# A nanobody interface with a Chloroflexota response regulator

The target is a response regulator transcription factor from a Chloroflexota bacterium, possibly a single domain of it.

Target sequence: MAPLKALVVDDSAPMREAMKEAMRSIRECLVVGEGGDGLEALELARQLRPDLVIMDINMPRMGGLEATRRLKVELPDTQVVLVSTSLEPEVREEALRCGGAACLEKGPELWQGLQAVVSQLAQLSPAS

Starting nanobody, numbered sequentially along its chain: QVQLQESGGGLVQAGGSLRLSCAASGTISRFYLLGWYRQAPGKEREFVAAIARNGRTIYADSVKGRFTISRDNAKNTVYLQMNSLKPEDTAVYYCAVINGLGGTPEGALYWGQGTQVTVSS

In silico complex, binder last:
Amino acid sequence: MAPLKALVVDDSAPMREAMKEAMRSIRECLVVGEGGDGLEALELARQLRPDLVIMDINMPRMGGLEATRRLKVELPDTQVVLVSTSLEPEVREEALRCGGAACLEKGPELWQGLQAVVSQLAQLSPAS
Amino acid sequence: QVQLQESGGGLVQAGGSLRLSCAASGTISRFYLLGWYRQAPGKEREFVAAIARNGRTIYADSVKGRFTISRDNAKNTVYLQMNSLKPEDTAVYYCAVINGLGGTPEGALYWGQGTQVTVSS
């Protein structure tokens, strides 16, 4: 089975590095790029055609919710997992309404949550 | 853009059967599910069943064993076979394209117009 191609998008460089390192332990995916805001996420997704984008909600210029709305129109085969430091129920509902496959809170359980979501998405997709 | 066209609703006696169909137009992501939600008068829309392109199925507990979802990938059509119908199954049934992990109305990306199913005692 080929791994899911993933982008990591967060305006925090230390967070992007931590996400990339954590994602290396997830056998079902491979990080193929990274970005610092929603505009970069869109540009990279158009170029790389990833299966998955892990995307922070709060970013300068264009945040994750707006980026997700546009991605789902332009690249419906790309799934988005939104992440946030604080996840109010209303934000989680909006993230899903925008087309996010999941919405996870940044915190001690984030990595377990990412592994679970990636495994579930991989089970829905035939090998590419 | 995906358009959904439902058919097969109607009136049926309790214990009876009914088969819903939903034809989808357009390209559907390999991660998306096709499925059904329902809404009874005065209640919130609730999940019924969904099926992935690879055949994986998900059912709400209230319909397990009585309803069977299937799809014809060549016709881009999803079916809901409803057996052993009960009056509490009375609702408008909506076909939906569902984001991969979604089981809530917030996870549905596209909706059909709905088809009425009425189960009489």

All structures and changes in binding described here are computed predictions, and none has been checked by experiment.

## CDR1 and CDR3 around the target's Gln79

Round 1 tests F31T, for which the predicted affinity declines. Phe31 of CDR1 lies against the target's Leu4, Asp51, Gln79, Leu121 and Ser125. The variant cannot be placed reliably, plausibly because threonine is too small to cover that surface. The starting design remains the current lead.

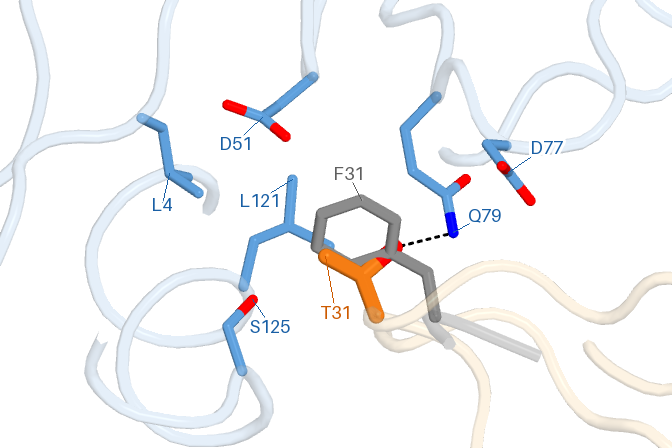
F31T beside target Leu4, Asp51, Gln79 and Leu121, with the old side chain gray, the new one orange and target residues blue. Here and below, any dashes link polar atoms that lie close in one sampled model; the text counts only contacts that most of the models share.

For the N99Y variant of round 2, binding probably deteriorates sharply. Asn99 in CDR3 hydrogen-bonds to the target's Gln79 and to the backbone of its Gly99 and Gly100. No dependable pose emerges with tyrosine, whose ring may be too bulky for a site suited to a compact amide. Asn99 stays.

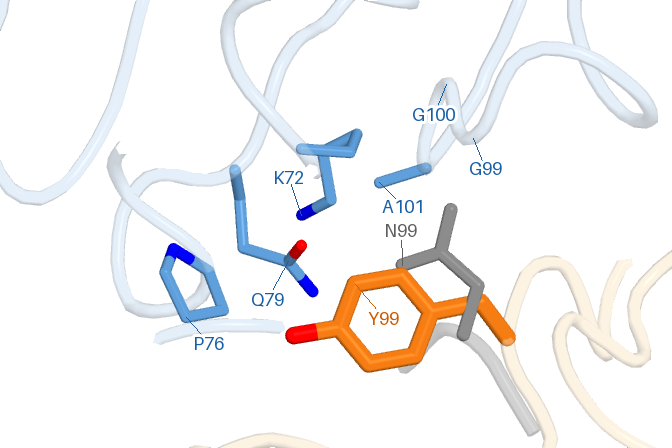
N99Y overlaid on the earlier pose, near target Gln79, Gly99, Gly100 and Ala101.

## The target's Pro76–Asp77 loop

In round 3, S29R+N54M lowers the modelled affinity. Ser29 in CDR1 hydrogen-bonds to the target's Asp77 and Pro76 backbone, while Asn54 in CDR2 bonds to the backbone of target Gln123. Both small polar side chains give way to long ones, and the binding mode becomes uncertain. Either could be responsible, and neither is kept.

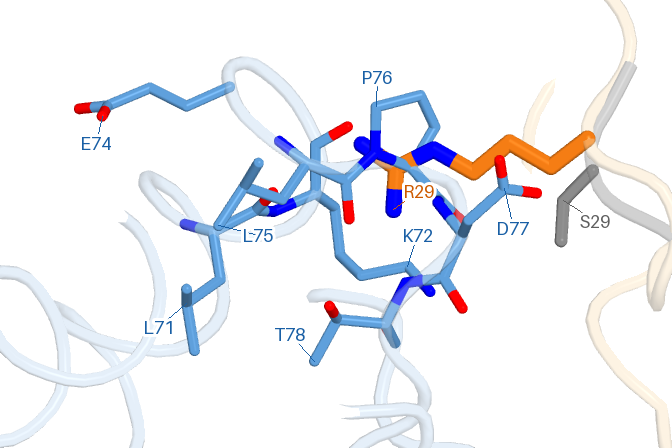
S29R overlaid on the earlier pose, near target Lys72, Pro76 and Asp77.

The model suggests that S29W, in round 4, hinders recognition of the target. Tryptophan removes the hydroxyl with which Ser29 engages the target loop, and no convincing complex results. Close approach to this backbone seems to require a small residue, and serine is retained.

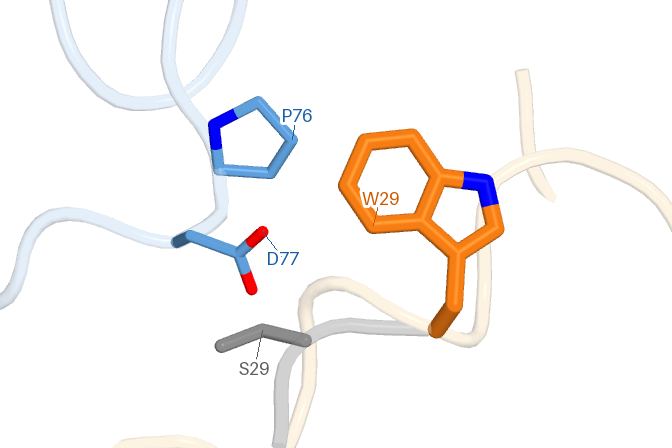
S29W overlaid on the earlier pose, beside target Pro76 and Asp77.

## CDR3 near the target's Glu93

For the E106S variant of round 5, the computed affinity holds steady. The binder's Glu106 touches target Arg97 and the like-charged Glu93, whereas serine makes no lasting contact. Elsewhere, binder Ser29 and Asn54 gain hydrogen bonds while binder Asn99 loses some. Gains and losses may cancel, and the current lead is unchanged.

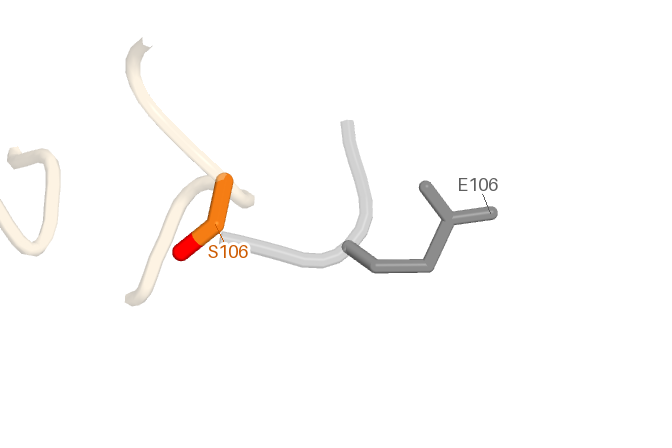
E106S, with the old binder overlaid on the new pose and no target residue close enough to draw.

## CDR1 and CDR2 at the target's C-terminal end

With F31Y+R53Y in round 6, binding probably improves. Tyr31 keeps an aromatic ring against target Gln79, Leu121 and Ser125, adds a hydrogen bond to Asp51, and reaches Asp77, Leu124 and Pro126. In CDR2, Tyr53 rests on target Pro126, where Arg53 had no stable partner. The binder's Arg30 moves its salt bridge from Asp51 to Asp77, and its Tyr32 loses target Lys72. Both tyrosines suit their surroundings, but their contributions cannot be separated. The pair becomes the current lead.

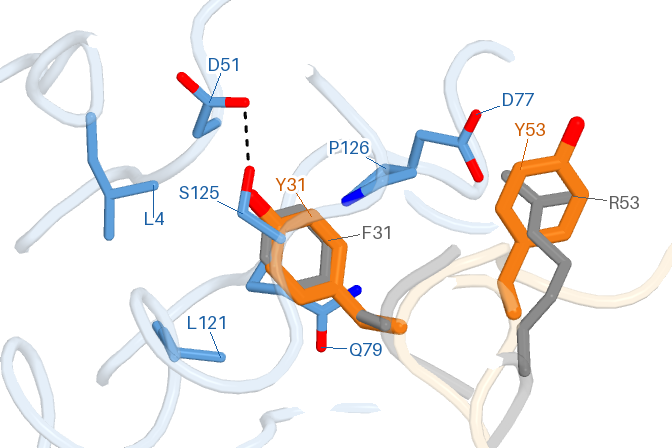
F31Y+R53Y among target Asp51, Asp77, Gln79, Leu121, Ser125 and Pro126.

Round 7 introduces Y31L+Y53R, which greatly lowers the predicted affinity. It removes both the hydroxyl bonded to target Asp51 and the ring on Pro126, leaving no reliable pose. Since the starting design docks with Arg53, suspicion falls mainly on Leu31, suggesting that hydrophobicity cannot substitute for an aromatic ring. Both tyrosines stay.

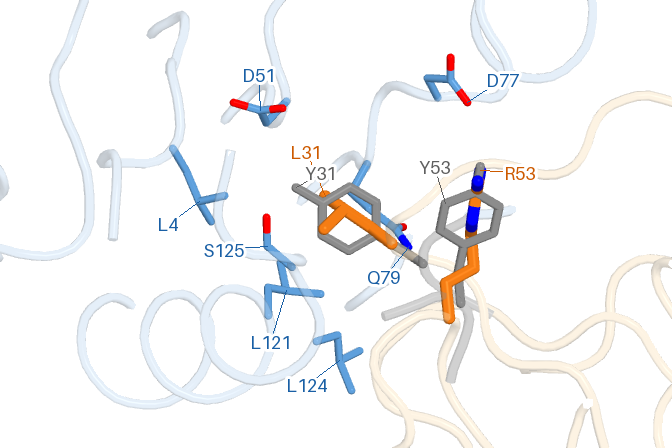
Y31L+Y53R near target Asp51, Gln79, Leu121 and Leu124.

## CDR1 along the target's Asp77 loop

In round 8, R30F is predicted to hinder recognition severely. The binder's Arg30 holds target Asp77 through a salt bridge and a backbone hydrogen bond, and also lies against Pro126. Phenylalanine cannot pair with the carboxylate, which may explain why the complex becomes ill-defined. The replacement is discarded.

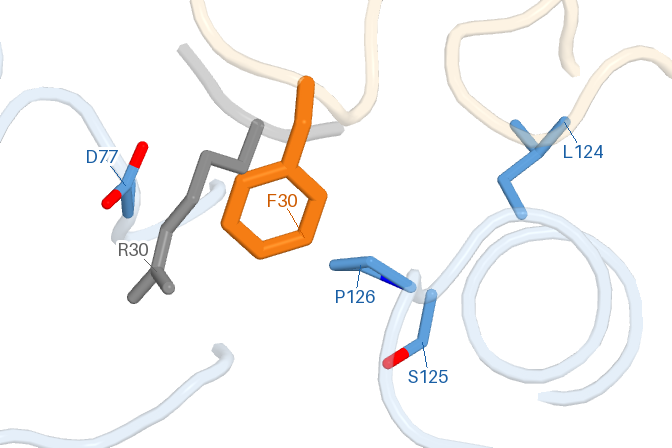
R30F beside target Asp77, Leu124, Ser125 and Pro126.

Round 9 applies S29W to the current lead, and the modelled affinity declines steeply. Here Ser29 hydrogen-bonds to the target's Pro76 backbone and Gln79. Tryptophan again yields no trustworthy pose, consistent with a tight polar site, so serine remains.

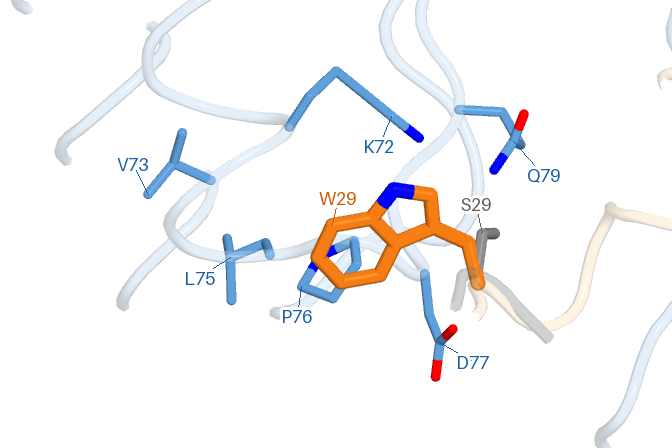
S29W overlaid on the earlier pose, near target Pro76, Asp77 and Gln79.

## CDR3 and the target's helices

For the G100P variant of round 10, binding probably deteriorates. The binder's Gly100 only grazes target Leu124, whereas proline packs against it. The added contact does not explain the decline, though proline may restrict a backbone that needs glycine's freedom. Glycine is kept.

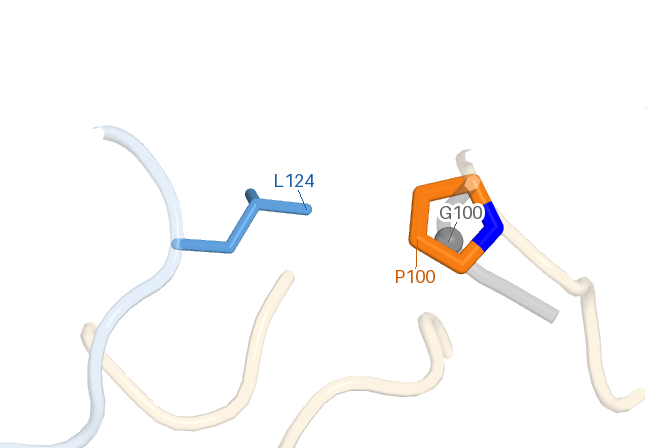
G100P beside target Leu124.

In round 11, G102L raises the computed affinity. The binder's Gly102 has no consistent partner, but leucine reaches Leu96 on a target helix, and binder Tyr31 also gains packing against Asp51. Burying the two leucine side chains against each other is a likely source of the gain. This variant becomes the current lead.

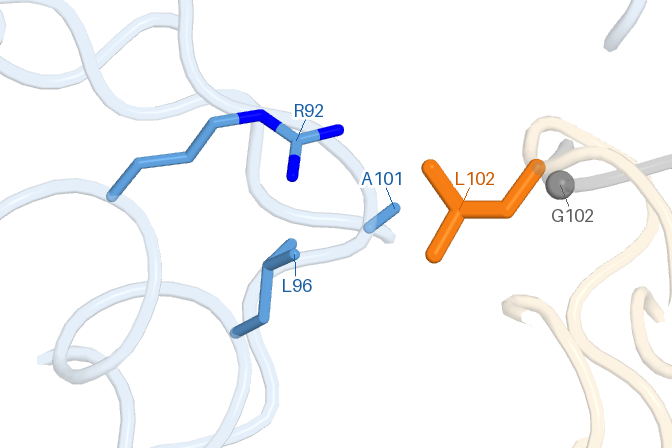
G102L near target Arg92, Leu96 and Ala101.

The model suggests that P105R, in round 12, enhances recognition. Neither proline nor arginine at this CDR3 position makes a persistent contact with the target, so the contacts leave the gain unexplained. An effect on loop shape or overall charge is possible. Arg105 is carried forward in the current lead.

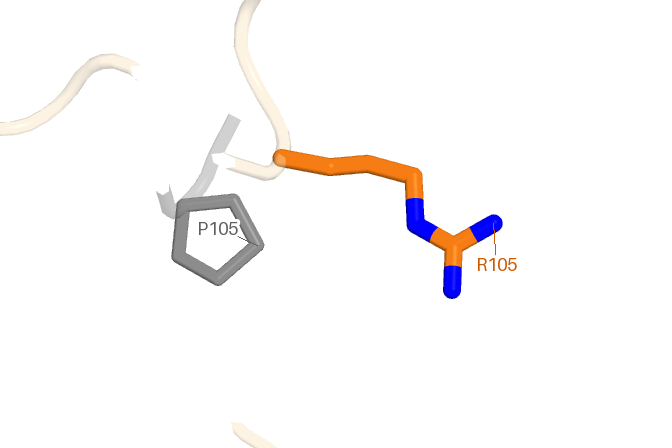
P105R, with no target residue close enough to draw.

For the L33V+L102P variant of round 13, the predicted affinity falls sharply. Leu33 in CDR1 only brushes target Leu124, while binder Leu102 supplies the contact with Leu96. The variant has no dependable pose. Proline could forfeit that contact and distort CDR3, but valine may also contribute. Both leucines stay.

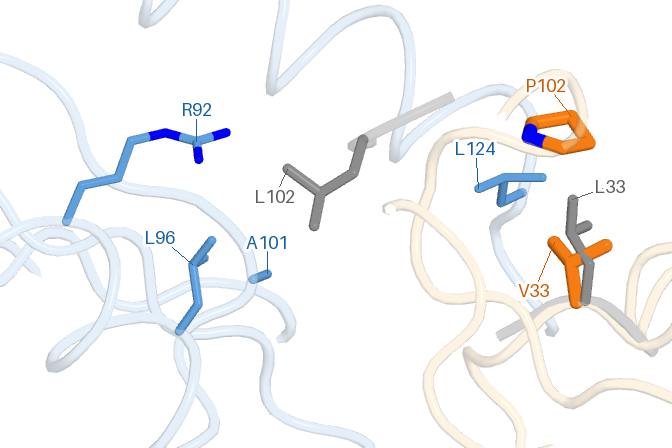
L33V+L102P overlaid on the earlier pose, near target Arg92, Leu96, Ala101 and Leu124.

Round 14 returns to G100P, now alongside Leu102 and Arg105, and binding probably weakens again. Proline turns glycine's marginal contact with target Leu124 into packing, and binder Leu33 and Asn54 also close on that residue. More contact evidently need not mean a better design, perhaps because of backbone strain. Gly100 remains.

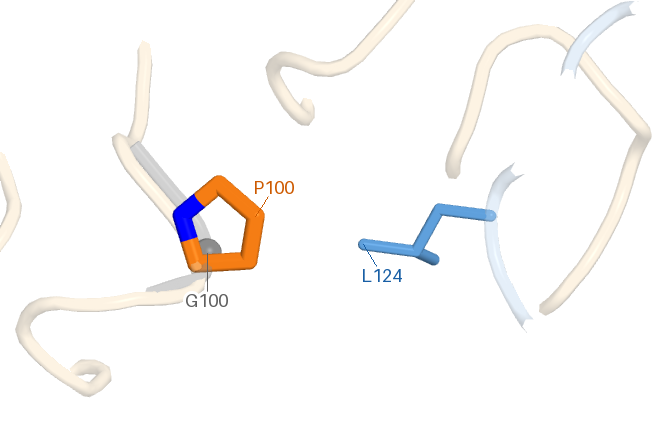
G100P next to target Leu124.

## The flanks of CDR1

In round 15, I28L leaves the modelled affinity about the same. The binder's Ile28 has no steady partner, and leucine only skims target Asp77, while binder Leu33 gains packing on Leu124. Exchanging similar side chains at this peripheral position appears to matter little, and the current lead stands.

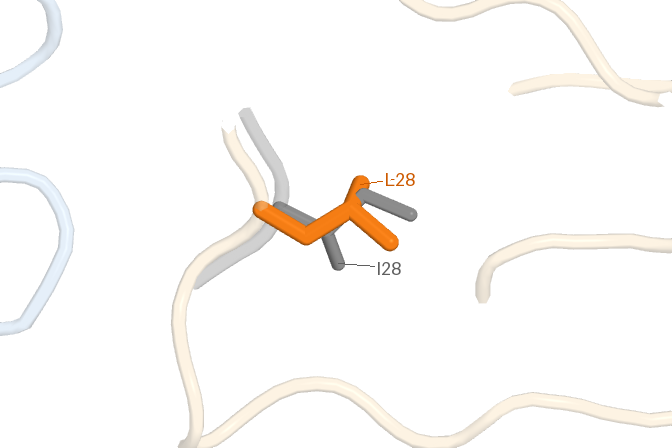
I28L, with no target residue close enough to draw.

In round 16, S29R+L33V is predicted to hinder recognition severely. Arginine replaces the serine bonded to the target's Pro76 backbone and Gln79, and valine shortens a side chain at the edge of target Leu124. The binding mode is unresolved. Crowding at binder position 29 would agree with the tryptophan results, but neither replacement is tested alone, and both are dropped.

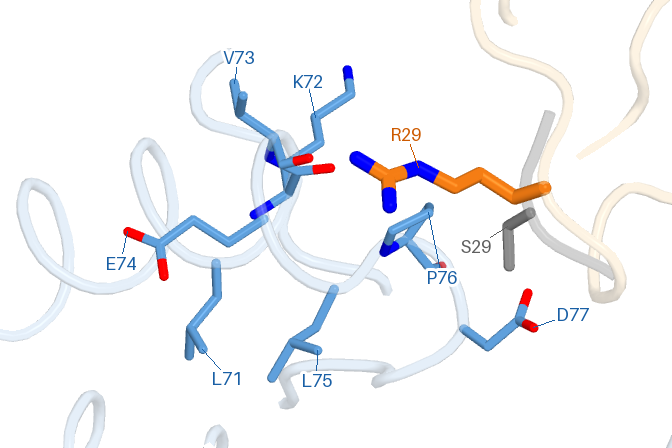
S29R overlaid on the earlier pose, near target Lys72, Pro76 and Asp77.

## What the target asks of a binder

The best design is that of round 12, carrying F31Y+R53Y+G102L+P105R. It has a confidently modelled interface and is predicted to bind far better than the starting nanobody.

Final sequence: QVQLQESGGGLVQAGGSLRLSCAASGTISRYYLLGWYRQAPGKEREFVAAIAYNGRTIYADSVKGRFTISRDNAKNTVYLQMNSLKPEDTAVYYCAVINGLLGTREGALYWGQGTQVTVSS

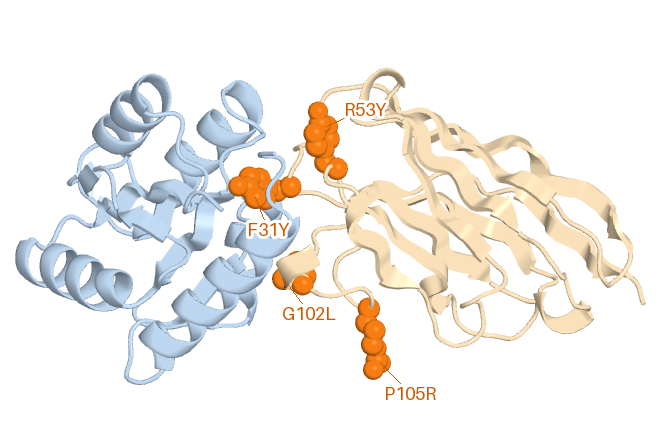
The final complex, with the target pale blue, the binder pale orange and side chains that differ from the start as orange spheres.

The predictions favor an interface centered on CDR1. Binder position 29 suits a small hydrogen-bonding residue facing the target's Pro76 backbone and Gln79, and position 30 a positive side chain for Asp77. Position 31 prefers an aromatic ring against target Leu121 and its neighbors, with tyrosine also bonding to Asp51. Tyr53 of CDR2 covers target Pro126, although its separate benefit is unknown, and binder Asn54 and Arg56 bond to the backbone around Gln123.

In CDR3, the predictions favor a compact amide at 99, glycine at 100 and a hydrophobic leucine at 102 to meet target Leu96. Binder Leu101, never varied, packs against target Ala101, Gln120 and Leu121. Arg105 helps for reasons the contacts do not reveal. Glu106 pairs with target Arg92 in the final model, though serine was tolerated there in the starting design.

The changes to avoid, on these predictions, are bulky residues at binder positions 29 and 99, phenylalanine in place of the charge at 30, non-aromatic residues at 31, and proline at 100, even though it adds contact. Val33 and Pro102 are also suspect, but appear only in combinations.